The target was the Antitoxin SocA-like Panacea domain-containing protein.

Target sequence: MLSVRFDSEKAIEAILYVASTTPISDIYHVGKILYFADRLHLERYGRLITGDNYLAMKDGPVAENVYDIIKIARGDGRFIPNGCDVDVIRSSLSVEGSNGNHQVRALRNFDEDVFSDSDIDCINEAIEKYGNLSFKEIRDISHDSVWMAADQNGEIPLEVIAASCKDGDKLVAYLNFSE

Starting binder sequence: MTKKEQKQKRGAEYSKEFDRLVAEYVEAYRSGEASPEELFRLKEQTKFALLWMKFLGVPTKVENVDEYLEKLTA

All structures and outcomes were computed rather than measured, with each effect judged from a model's assessment of the predicted interface.

The first mutant combined p.Phe40Glu and p.Glu44Ser in the binder's second helix, and predicted affinity rose. Glu44 had lain close to target Asp169, so the neutral serine probably relieved a repulsion between carboxylates. Position 40 made no steady contact before or after, while binder Lys47 now rested against Asp169. This mutant became the current lead.

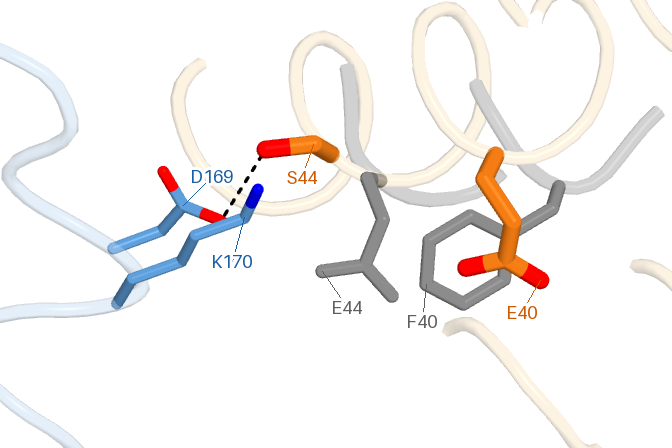
Mutations p.Glu44Ser and p.Phe40Glu with target Asp169 and Lys170, showing old side chains in gray, new ones in orange and target residues in blue. Here and below, any dashes link polar atoms that lie close in one sampled model; only those that persist from model to model count as bonds in the text.

With p.Arg10Ala and p.Lys47Arg added, the binder was predicted to bind more tightly. In helix 1, Arg10 had hydrogen-bonded to target Ser145 and leaned on Met148, both of which alanine only grazed. Arg47 kept the contact with target Asp169. These contacts did not explain the gain. Both mutations were carried forward.

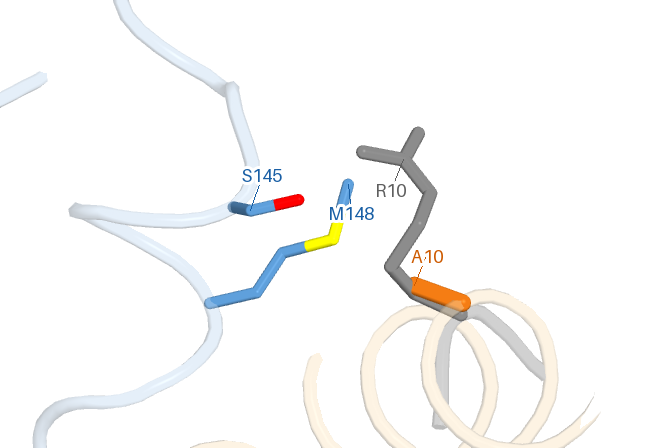
Mutation p.Arg10Ala with target Ser145 and Met148.

Introducing p.Lys7Leu and p.Trp52His made predicted affinity fall sharply, leaving no reliable binding pose. Binder Trp52, in helix 2, had spread across target Ser145, Val146, Val160, Ala163 and Ser164, a patch that histidine was probably too small and polar to cover. Leucine also lacked the amino group of Lys7, a residue that had hydrogen-bonded to the backbone of target Ala149.

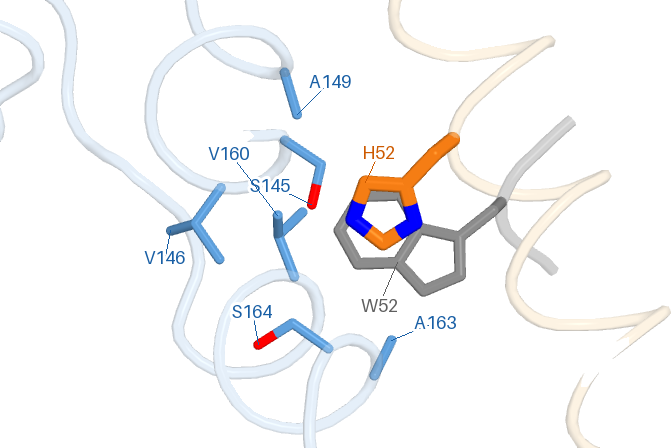
Mutation p.Trp52His with target Val146, Val160 and Ala163.

The p.Trp52Arg and p.Lys54Tyr mutant was predicted to bind far more weakly and could not be placed confidently. Binder Lys54 had no steady target partner, so the likelier cause was the exchange of tryptophan's broad ring for a charged side chain on a largely nonpolar surface.

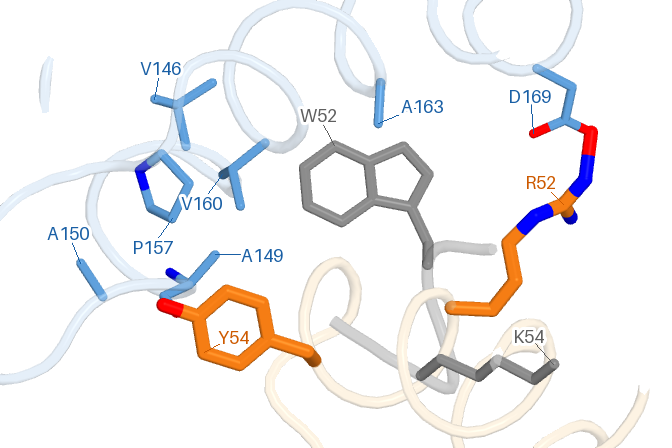
Mutations p.Trp52Arg and p.Lys54Tyr with target Val146, Val160 and Ala163.

After p.Tyr14Glu and p.Leu51Pro, predicted affinity fell steeply and the pose became uncertain. Binder Tyr14 had only brushed target Ser145, whereas Leu51 had nestled against target Ala163, Asp169 and Val172. Proline, which lacks a backbone amide hydrogen, may have distorted helix 2 right beside Trp52.

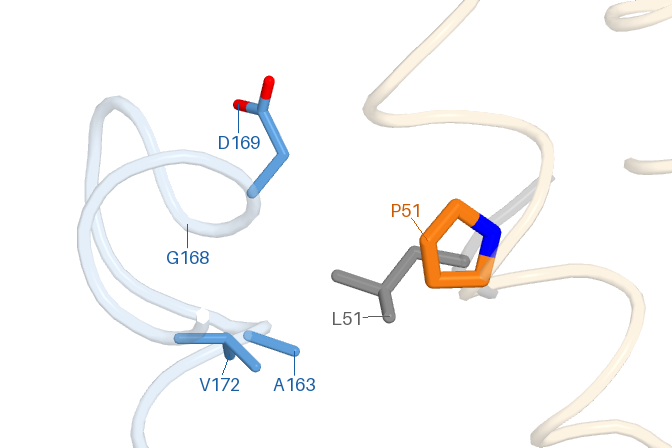
Mutation p.Leu51Pro, overlaid on the earlier pose, with target Ala163, Asp169 and Val172.

Pairing p.Phe55Tyr with p.Leu56Phe in helix 2 brought a large fall in predicted affinity. Tyr55 retained contact with target Glu159, Val160 and Ala163 and added a hydrogen bond to Glu159. Phe56 reached target Ser145 as well as Met148 and Ala149, but binder Lys7 no longer lay against Met148. The bulkier ring may have crowded that site.

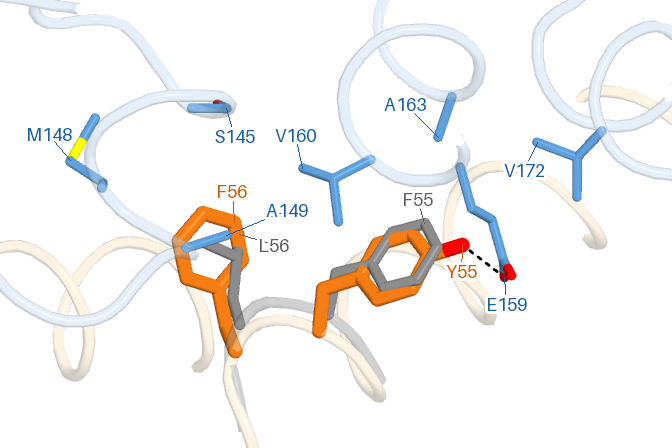
Mutations p.Phe55Tyr and p.Leu56Phe with target Met148, Ala149 and Glu159.

For p.Lys7Phe with p.Thr73Ser, the prediction was much weaker binding, without a dependable pose. Thr73, in helix 3, had no stable contact with the target. The loss therefore more plausibly came from Lys7, whose flexible chain had lain along target Met148 while bonding to the Ala149 backbone.

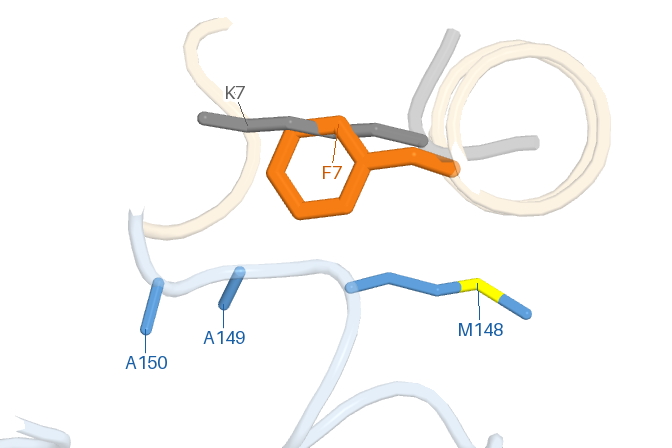
Mutation p.Lys7Phe, overlaid on the earlier pose, with target Met148, Ala149 and Ala150.

When p.Leu51Arg and p.Trp52Lys were made together, predicted affinity fell greatly and no convincing complex emerged. Two neighbouring hydrophobic residues had become cations, which would probably be costly to bury against target Val146, Val160 and Val172.

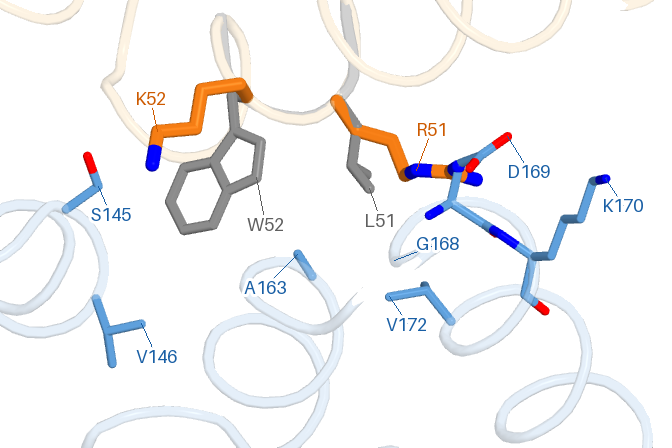
Mutations p.Trp52Lys and p.Leu51Arg, overlaid on the earlier pose, with target Val146, Ala163 and Val172.

A mutant bearing p.Leu51Phe and p.Trp52Lys was also predicted to bind far more weakly, with its placement unresolved. Keeping binder position 51 hydrophobic was thus not enough, which again suggested a need for the tryptophan ring and its hydrogen bond to the backbone of target Ala163.

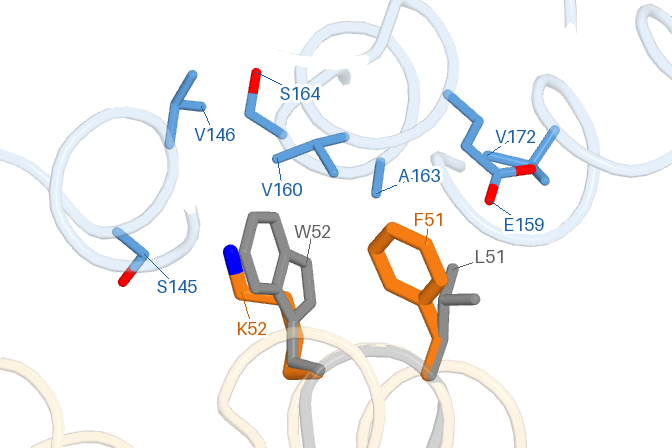
Mutations p.Trp52Lys and p.Leu51Phe, overlaid on the earlier pose, with target Val160, Ala163 and Val172.

In helix 1, p.Gln6Ile and p.Lys7Leu caused a steep fall in predicted affinity, and the pose was no longer trustworthy. Both original residues had touched target Met148. Hydrophobic replacements might seem suited to methionine, but neither side chain could hydrogen-bond to the adjoining target backbone.

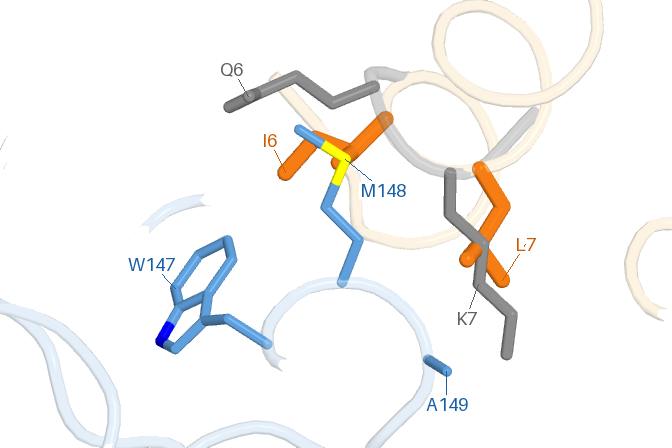
Mutations p.Lys7Leu and p.Gln6Ile with target Trp147, Met148 and Ala149.

With p.Trp52Arg and p.Phe55Asp, predicted affinity fell far below that of the current lead, and no confident placement remained. Both aromatic rings had covered target Val160 and Ala163. Besides losing this cover, the binder may have suffered repulsion between its new aspartate and target Glu159.

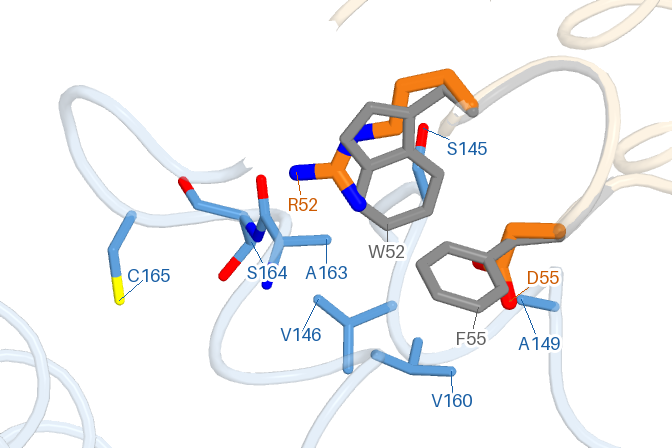
Mutations p.Trp52Arg and p.Phe55Asp, overlaid on the earlier pose, with target Val146, Val160 and Ala163.

The p.Ala10Ile and p.Leu56Phe mutant was predicted to bind more weakly. Ile10 scarcely reached target Met148, Phe56 again added contact with target Ser145, and binder Lys7 gained a salt bridge to target Asp151. These additions did not explain the decline, although a second loss involving Phe56 suggested that leucine fitted better.

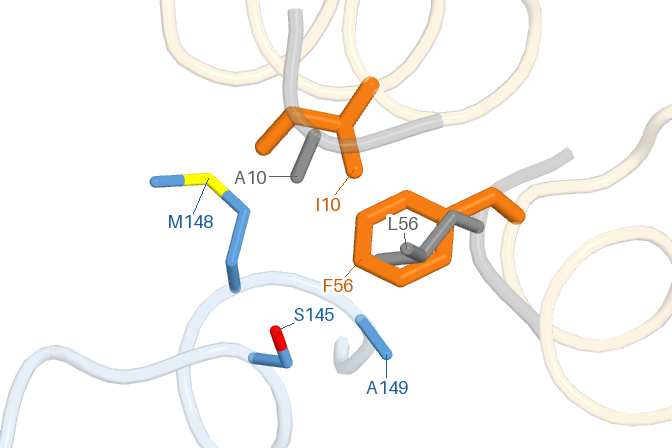
Mutations p.Leu56Phe and p.Ala10Ile with target Ser145, Met148 and Ala149.

Together, p.Gln6Phe and p.Phe55Pro gave far weaker predicted binding and a doubtful pose. Proline removed the ring that had covered target Glu159, Val160 and Ala163 and may have disrupted helix 2. Any effect of replacing Gln6, beside target Met148, could not be separated.

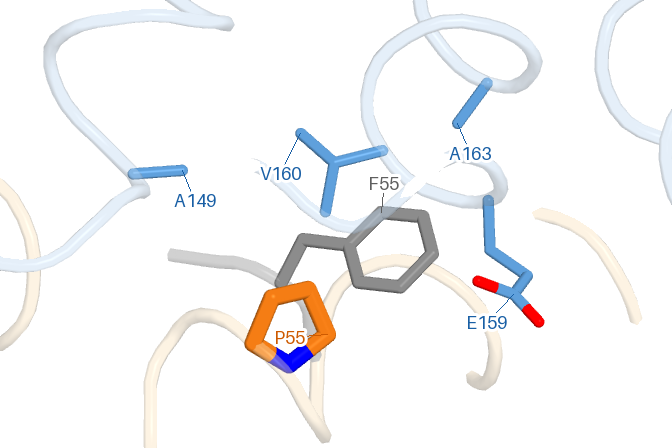
Mutation p.Phe55Pro with target Glu159, Val160 and Ala163.

Combining p.Phe48Thr with p.Phe55Tyr made predicted affinity rise sharply. Phe48 had rested on target Gly168, whereas the smaller threonine only skimmed Ala163 and Asp169. Tyr55 again kept its ring contacts and hydrogen-bonded to target Glu159. Target Lys170 gained a salt bridge from binder Glu40 and a hydrogen bond from Ser44, though it also lay near the like charge of binder Arg47, and Leu51 lost contact with target Ala163. Less bulk at position 48 may have let helix 2 settle differently, but neither mutation was tested alone. Both entered the current lead.

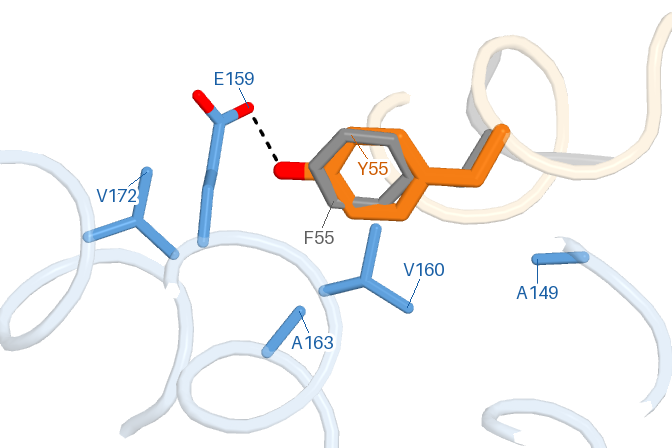
Mutation p.Phe55Tyr with target Glu159, Val160 and Ala163.

After p.Gln6Ile and p.Ser44Glu, the binder was predicted to bind much more weakly, in no clear orientation. Ser44 had hydrogen-bonded to target Asp169 and Lys170, and glutamate probably restored the repulsion with Asp169. Replacing Gln6 next to target Met148 may also have contributed.

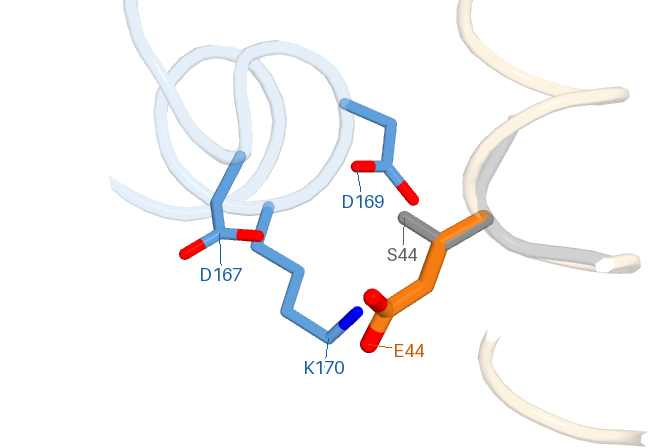
Mutation p.Ser44Glu, overlaid on the earlier pose, with target Asp167, Asp169 and Lys170.

With p.Gln6His and p.Glu40Ile, predicted affinity fell. His6 still touched target Met148, but target Lys170 lost both its salt bridge to binder Glu40 and its hydrogen bond to Ser44. These losses apparently outweighed any relief from binder Arg47 no longer lying near that lysine.

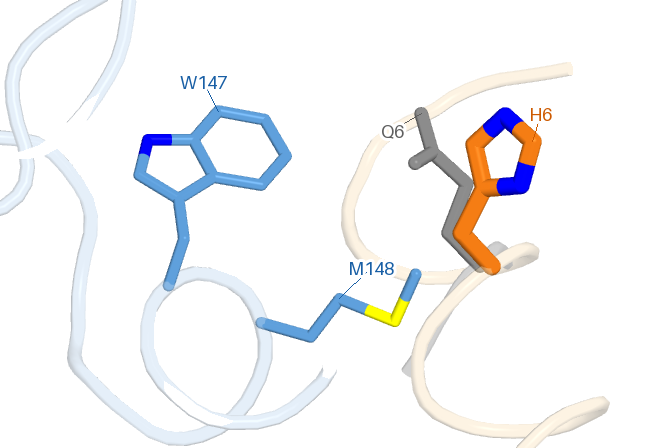
Mutation p.Gln6His with target Trp147 and Met148.

The p.Lys7Arg and p.Leu51Lys mutant was predicted to bind far more weakly. Arg7 bonded to the backbone of target Met148 and Ala150 and formed a salt bridge with Asp151, while Lys51 paired with target Asp169. However, the leucine's contact with target Val172 vanished, binder Lys3 and Gln6 left Met148, and Glu40 lost its salt bridge. The new polar contacts seemingly could not compensate.

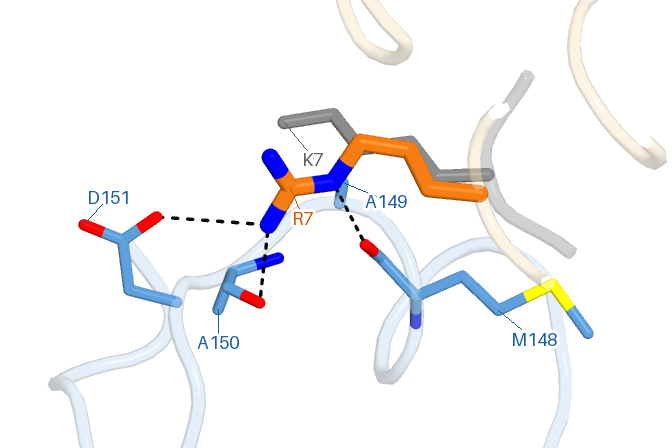
Mutation p.Lys7Arg with target Met148, Ala150 and Asp151.

Introducing p.Lys3Met and p.Leu51Glu produced a large fall in predicted affinity and a different pose. Binder Lys3 had hydrogen-bonded to the backbone of target Trp147 and Ala150, whereas Met3 lay against target Phe79. Glu51 paired with target Lys71 and Arg74, near the like charge of Asp76. Lost backbone bonds and an acid facing target Asp169 may have disfavored the original site.

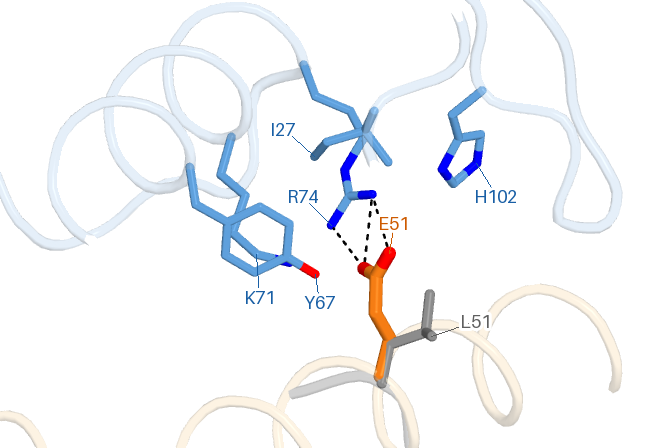
Mutation p.Leu51Glu, with the previous binder overlaid on the new pose, beside target Lys71 and Arg74.

The best design overall carried p.Arg10Ala, p.Phe40Glu, p.Glu44Ser, p.Lys47Arg, p.Phe48Thr and p.Phe55Tyr. It was predicted to bind far more tightly than the starting binder, through a confidently modelled interface.

Final binder sequence: MTKKEQKQKAGAEYSKEFDRLVAEYVEAYRSGEASPEELERLKSQTRTALLWMKYLGVPTKVENVDEYLEKLTA

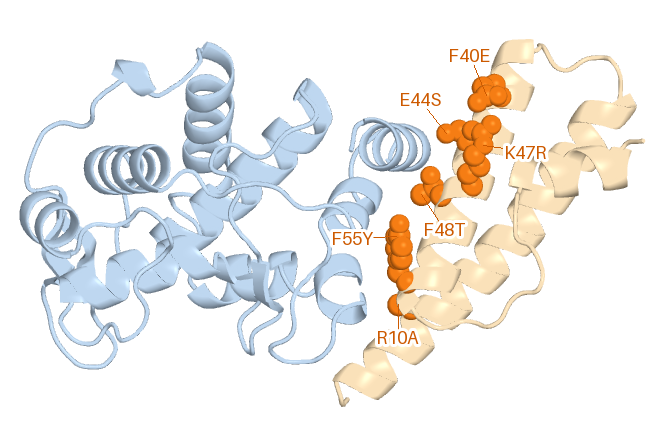
The final complex, with the target in pale blue, the binder in pale orange and side chains that differ from the start as orange spheres.

The predictions favored a hydrophobic centre on binder helix 2: tryptophan at 52 over target Val146, Val160 and Ala163, leucines at 51 and 56, and tyrosine at 55 bonded to target Glu159, together with a small residue at 48. In helix 1 they favored lysines at 3 and 7 reaching the target backbone, with Gln6 against target Met148. Facing target Asp169 and Lys170, the preferred combination was an acid at 40, a small neutral hydrogen-bonding residue at 44 and arginine at 47. Although mutations were tested only in pairs, the predictions argued against charges at 51, 52 or 55, proline in helix 2, phenylalanine at 56, an acid at 44 and hydrophobic replacements at 3, 6 or 7.